The starting design is a 90-residue minibinder that lays two helices and their connecting loop against a helical face of the flagellar protein FliJ from Vibrio.

Target: MQKVIRIKYLVNQQEFYKKCTDKTNISQEIECINKKKQQMSREINMWSTESLRLDTEIVNPIIHSMLLHQESYESLLKDKVSQKLELEVELAGLEAIQKSLKKNFDMLGNRNKISVFKDNFKKNLDDTLSRQIYAESVRNTWDINNFSRKAKK

Starting design: SRFIKVLVRVVRWQRRKLKDDDGDEDIVKNFVKANQKATKKLAKQSGLSKRTEKKLFKAAVKIIKDFAASGGKPDVSDEELEKALEKAAA

Computed backbone of the complex, before any changes:
């Protein structure tokens, strides 16, 4: 009974950690897109101001092209924000499962098991679980390079 | 619309997690409760009217509650799920 709950806890923890990494990566992408969008907005404002003094046949195509690019960044931003919101819902669900499994485990054992699970969960979030899975599953360095260096946290 | 597609993916994920759970009633209750709160936040960020947000939220929650109560039966297809949410948005 406790072995099954412990396995379910560890499996849920792995999924939670992966989605936390995915959320961090998406947040970094959103930040990058926002910076590019802000730069594009400044350029459009600059060209709009210059259009009062320049030939409109020269300036208007430039502004039109920039507005099209801005719409592309806006669409991409909306997609990434939506993906982040999906992850937030998934993380909330996984957290609820984690808490319920911890509660069920505590009901089956009163041997300071709460302390052990809490310590292991925190240590695993500090890369201990990631390194253990990584070292045991794969014996070379190529897998680190494949996943994404930002998963680093 | 983009929001409905997102909501469909979220509900599909929620159904998958409930199906994978061995029917532990306490886990299912806590999962549904936590996800109702998160799904409400998702609906508020849709940019739709307040009335449309409430309709979509109620529909998504009903789908998840019915799925949980049935023990994973009836299994609503992804197409039926999308149609139900689109109808609620109309």
């Amino acid at each position: 009974m406790q072995k099954v709950i412990r396995i379910k806890y560890l499996v849920n923890q792995q999924e939670f950690y992966k989605k936390c990494t995915d959320k961090t990566n998406i947040s970094q992408e959103i930040e990058c897109i926002n910076k590019k969008k802000q730069q594009m907005s400044r350029e459009i404002n600059m060209w709009s101001t210059e259009s009062l003094r320049l030939d409109t046949e020269i300036v208007n195509p430039i502004i039109h092209s920039m507005l099209l690019h801005q719409e592309s960044y806006e669409s991409l931003l909306k997609d990434k924000v939506s993906q982040k919101l999906e992850l937030e819902v998934e993380l909330a669900g996984l957290e609820a499962i984690q808490k319920s499994l911890k509660k069920n485990f505590d009901m089956l054992g009163n041997r300071n098991k709460i302390s052990v699970f809490k310590d292991n969960f925190k240590k695993n979030l500090d890369d201990t679980l990631s390194r253990q899975i990584y070292a045991e599953s794969v014996r070379n360095t190529w897998d680190i390079n494949n996943f994404s260096r930002k998963a680093k946290k | 619309s983009r929001f409905i597609k997102v909501l469909v993916r979220v509900v599909r994920w929620q159904r998958r997690k409930l199906k994978d759970d061995d029917g532990d009633e306490d886990i299912v209750k806590n999962f549904v409760k936590a996800n109702q709160k998160a799904t409400k936040k998702l609906a508020k960020q849709s940019g739709l009217s307040k009335r449309t947000e409430k309709k979509l939220f109620k529909a998504a929650v009903k789908i998840i509650k019915d799925f949980a109560a049935s023990g994973g039966k009836p299994d609503v297809s992804d197409e039926e799920l999308e149609k139900a949410l689109e109808k609620a948005a109309a």

The binder's first helix places Val10 and Trp13 on the target, and its second contributes Ile27, Phe31, Ala38 and Leu42. Together they cover a largely nonpolar strip that includes the target's Leu85, Val89, Gly93, Leu94 and Ile97, with salt bridges along the edges. Every structure here, like every gain, loss or lack of change in binding, is computed rather than measured. Each design is made from the best one so far, called the template, and compared with it.

What does Q14F do to the first helix, where Gln14 only grazes the target's Val89?

Predicted binding is greatly reduced, and the binder can no longer be placed reliably on the target. No new contacts are available to explain the loss, though a rigid aromatic ring may be too bulky for the space glutamine occupies.

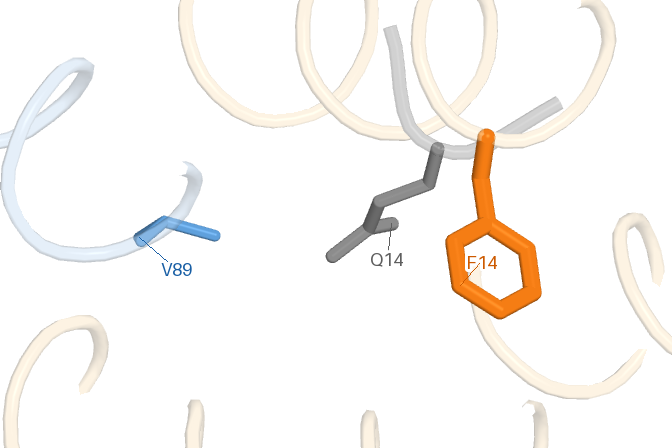
Q14F is laid onto the template's pose near target Val89, with the old side chain in gray, the new one in orange and the target in blue. Dashes in these pictures mark polar contacts in a single prediction; some don't hold up in repeat predictions, and the text doesn't count them.

Can one aromatic stand in for another in W13Y, given that the binder's Trp13 rests against target Glu90 and Leu94?

The swap sharply reduces predicted binding and leaves no trustworthy pose. Tyrosine has a smaller ring system and a polar tip, so it probably cannot cover this patch as tryptophan does.

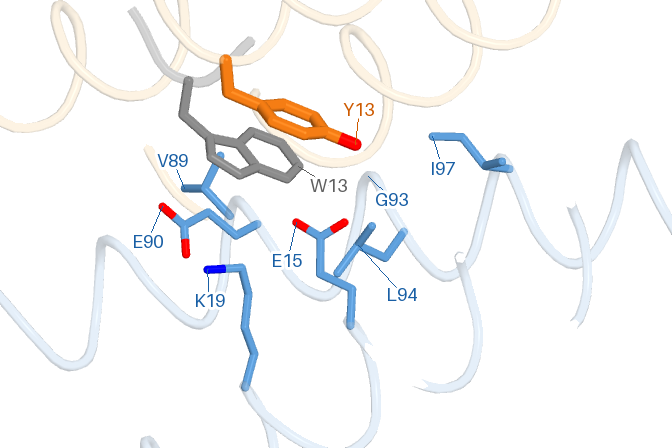
W13Y is overlaid on the template's pose, among target residues including Glu15, Glu90, Gly93 and Leu94.

Does D20E matter, when Asp20, near the end of the binder's first helix, has no lasting contact with the target?

Predicted binding is improved, and this design becomes the template. Glu20 only brushes target Lys8, but the pose shifts. The binder's Trp13, Lys17 and Asp24 gain contacts with target Gly93, Ile97 and Ser100, respectively, while its Asp22, Asp24 and Ile27 let go of target Lys8, Asn104 and Leu101. Glutamate suits a helix better than aspartate does, so the benefit may lie in how the helix settles.

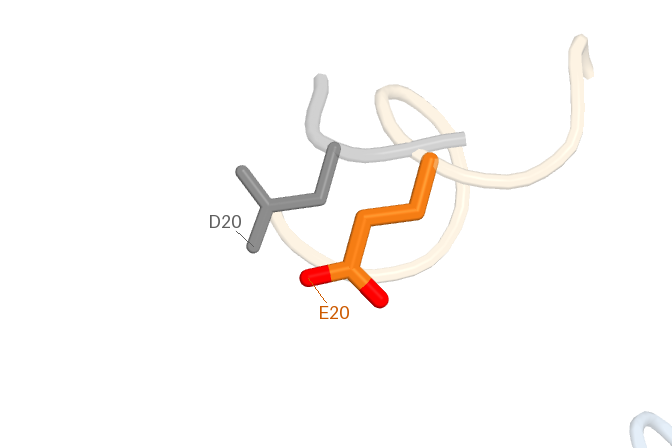
D20E is shown with no target residue close enough to draw.

How does W13F+N35S+A38V fare? Trp13 now covers target Glu90, Gly93 and Leu94. In the binder's second helix, Asn35 has no steady partner and Ala38 lightly touches target Leu85 and Val89.

There is a large reduction in predicted binding. Phe13 keeps target Glu90 and Leu94 but loses Gly93, Ser35 stays unengaged, and Val38 meets target Val89. The binder's Arg16 also pairs with target Glu15. Given the tyrosine result, losing tryptophan is the likeliest cause, although the three mutations cannot be separated.

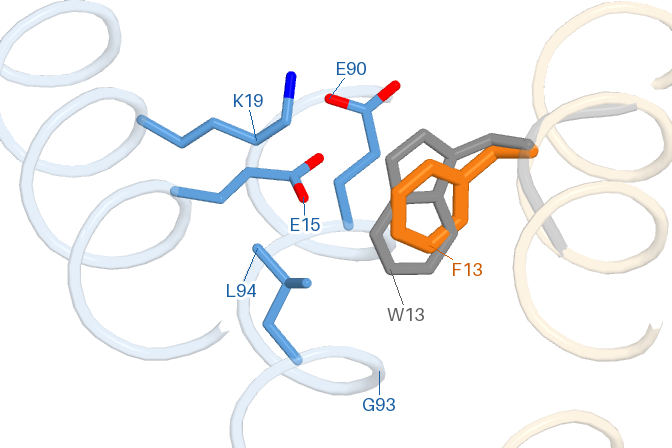
W13F is shown with target Glu15, Lys19, Glu90, Gly93 and Leu94.

What follows from K17L+I27V+K41R? In the first helix, Lys17 pairs with target Glu15 and leans on Ile97. In the second, Ile27 sits on target Ile97 and Ser100, while Lys41 lies along target Leu85 and pairs with Glu88.

Predicted binding is strongly reduced, with no dependable placement of the binder. Leucine cannot form a salt bridge and valine offers less surface than isoleucine. Either could contribute, but no single mutation can be blamed.

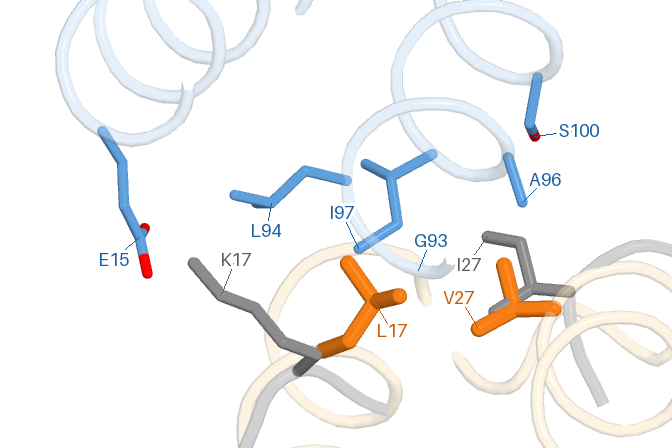
K17L and I27V are laid onto the template's pose near target residues including Glu15, Ile97 and Ser100.

What about Q45L, farther along the second helix, where Gln45 skims target Val81 and Ser82?

This mutation improves predicted binding and is carried forward. Leu45 settles against target Val81, plausibly extending the nonpolar interface where a polar amide added little.

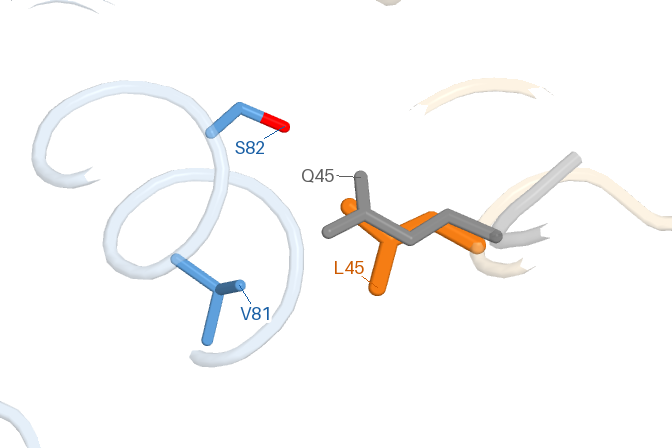
Q45L is shown beside target Val81 and Ser82.

How does the second helix respond to I27R+A38E+L45I? Its Ile27 contacts target Ile97 and Ser100, its Ala38 target Leu85, and its Leu45 target Val81.

Predicted binding is greatly reduced, and the pose becomes uncertain. Putting two charges against mostly nonpolar surface is probably costly, since each must shed water. The branching of Ile45 may also play a part.

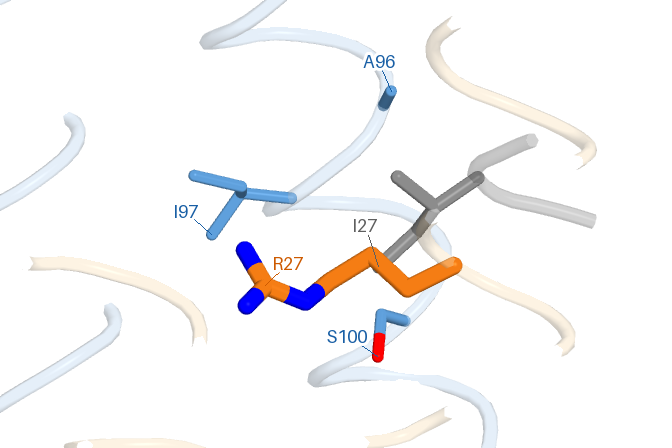
I27R is shown with target Ala96, Ile97 and Ser100.

What is the effect of R2W+E20W+D24K? Arg2, at the start of the first helix, bonds to target Ser75 and Asp79 but lies near the like charge of Lys78. The binder's Glu20 grazes target Lys8, and its loop residue Asp24 hydrogen-bonds to target Ser100.

Predicted binding is essentially unchanged, so the template stays. Trp2 lies against target Lys78, Trp20 finds no regular partner, and Lys24 hydrogen-bonds to target Asn104. The binder's Val10 loses touch with target Glu86. These peripheral positions seem tolerant, though gains and losses could be cancelling.

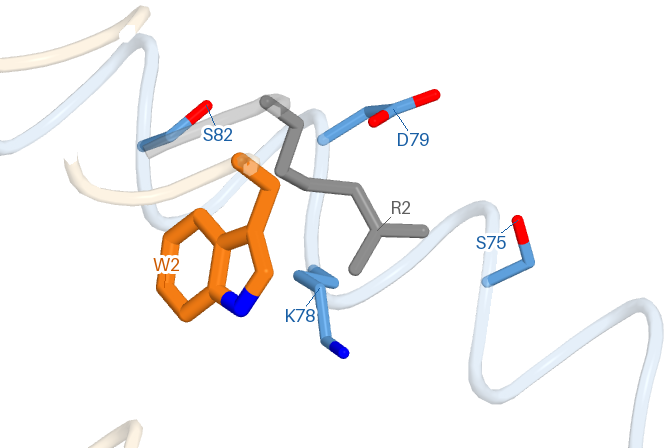
R2W is shown with target Ser75, Lys78, Asp79 and Ser82.

What happens with D21N+A38L+S46N? Asp21 ends the first helix, just within reach of target Lys8 and Ile97. In the second helix, Ala38 touches target Leu85 and Ser46 makes no consistent contact.

Predicted binding is improved, and all three mutations join the template. Leu38 spans target Leu85 and Val89, whereas Asn21 only brushes target Ile97 and Leu101, and the binder's Asn46 remains free. Hydrogen bonds appear from Trp13 to target Glu15 and from the Glu20 backbone to target Lys8, while the binder's Arg9, Val10 and Leu42 lose some packing. Fuller coverage of the strip by leucine is a reasonable explanation, but this design does not isolate it.

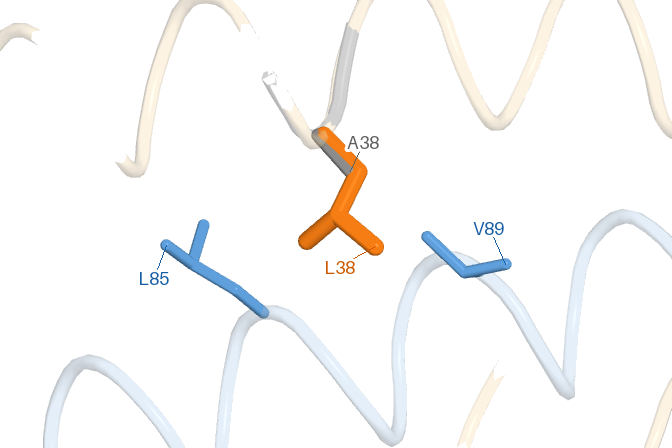
A38L is shown with target Leu85 and Val89.

With the binder's Leu38 now spanning target Leu85 and Val89, what does L38M do?

It leaves predicted binding about the same, and leucine is retained. Met38 holds only target Val89, while the binder's Leu42 regains target Leu85. Either long nonpolar side chain apparently lets the helix cover this patch.

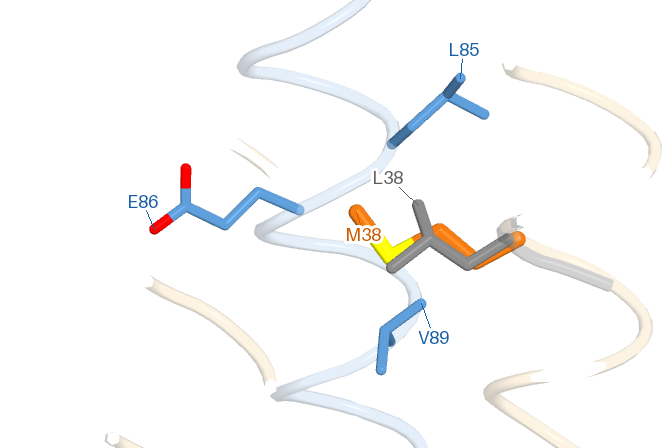
L38M is shown with target Leu85, Glu86 and Val89.

Does branching matter in I27L, where the binder's Ile27 rests on target Ile97 and Ser100?

Predicted binding is effectively unchanged, and the template keeps isoleucine. Leu27 contacts target Ala96 and Ile97, and the binder's Arg9 and Val10 recover packing against target Glu86 and Val89. Nonpolar bulk may count for more here than exact shape.

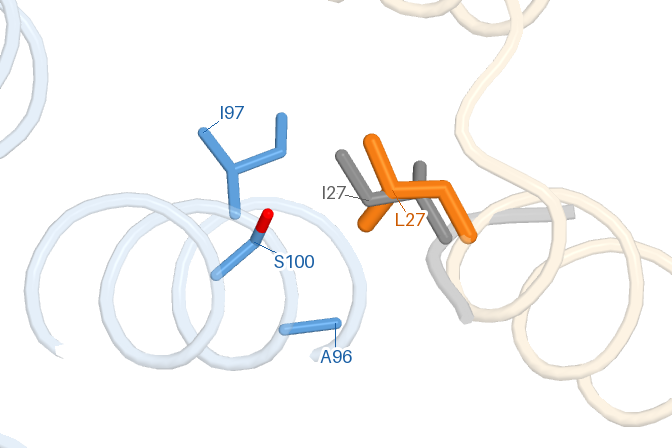
I27L is shown with target Ala96, Ile97 and Ser100.

What comes of R9Y+D24H+K41Y? Arg9 in the first helix pairs with target Glu86, and Asp24 in the loop bonds to target Ser100. Lys41 in the second helix lies on target Leu85 and pairs with Glu88.

Predicted binding is heavily reduced, and the binder adopts a different pose. Tyr9 meets target Trp47 and Ile62, His24 grazes target Leu76, and Tyr41 rests on target Pro61. Removing two salt bridges and altering the loop together may take away the polar pattern that aligns the binder on its original site.

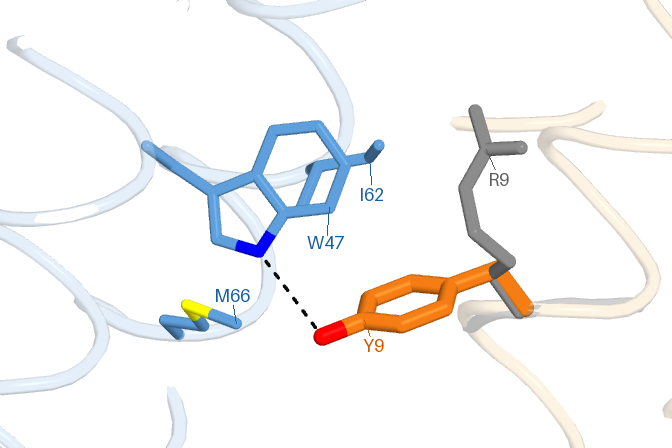
R9Y is shown near target Trp47, Ile62 and Met66, with the old binder laid onto the new pose.

How does R2K compare, given the salt bridge from the binder's Arg2 to target Asp79?

No real change in predicted binding results, and arginine stays. Lys2 makes the same bridge, suggesting that either positive side chain can serve.

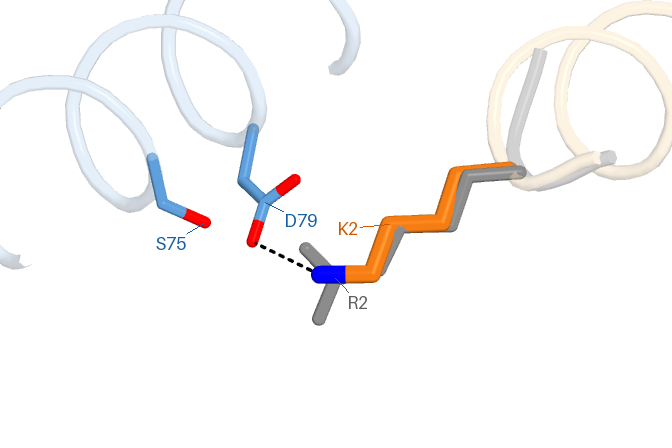
R2K is shown with target Ser75 and Asp79.

What does K41P do within the second helix, where Lys41 contacts target Leu85 and pairs with Glu88?

Predicted binding is roughly unchanged, and the mutation is not adopted. Pro41 keeps contact with target Leu85 but has no salt bridge, while the binder's Arg2 gains packing against target Lys78. That bridge therefore seems dispensable on its own. Proline usually strains a helix, and the contacts do not explain why it is tolerated.

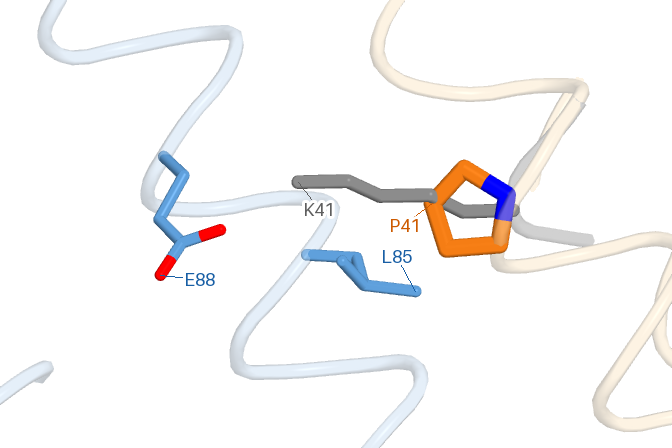
K41P is shown with target Leu85 and Glu88.

What is the result of E20L, where the binder's Glu20 hydrogen-bonds through its backbone to target Lys8?

Predicted binding stays much the same, as does the choice of template. Leu20 keeps the bond, which needs no particular side chain. This suggests that the earlier gain at this position owes more to removing aspartate than to glutamate's charge.

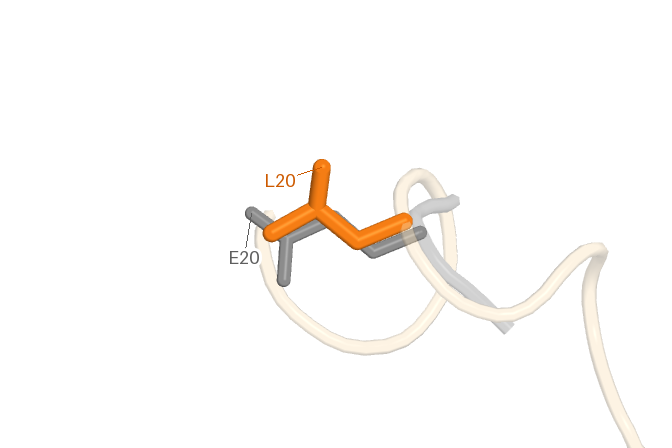
E20L is shown with no target residue near enough to draw.

The best design overall carries D20E+D21N+A38L+Q45L+S46N. Its predicted binding is greatly improved over the start, and its interface is modelled with confidence.

Final design: SRFIKVLVRVVRWQRRKLKENDGDEDIVKNFVKANQKLTKKLAKLNGLSKRTEKKLFKAAVKIIKDFAASGGKPDVSDEELEKALEKAAA

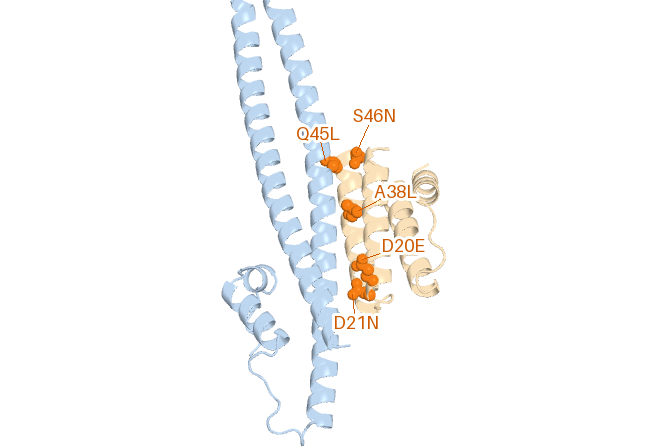
The final complex shows the target in pale blue and the binder in pale orange, with side chains that differ from the start as orange spheres.

The predictions favor a binder that covers FliJ's nonpolar strip from Val81 to Ile97. The clearest preference is for tryptophan at binder position 13, lying over target Glu90, Gly93 and Leu94 and hydrogen-bonding to Glu15. The second helix does best with nonpolar side chains: isoleucine or leucine at 27, leucine or methionine at 38, and leucine at 45, with its Phe31 lying over target Gly93. Position 20 accepts varied side chains and fares better without aspartate.

Around this core, the binder's Arg2, Arg9, Lys17 and Lys41 pair with target Asp79, Glu86, Glu15 and Glu88, and its Asp26 with target Lys103, though the bridges at 2 and 41 each appear expendable. The predictions argue against a smaller aromatic at 13 and phenylalanine at 14. Less directly, because the evidence comes from combined mutations, they also discourage charges at 27 and 38, replacing Lys17 while shrinking Ile27, and removing several salt bridges at once.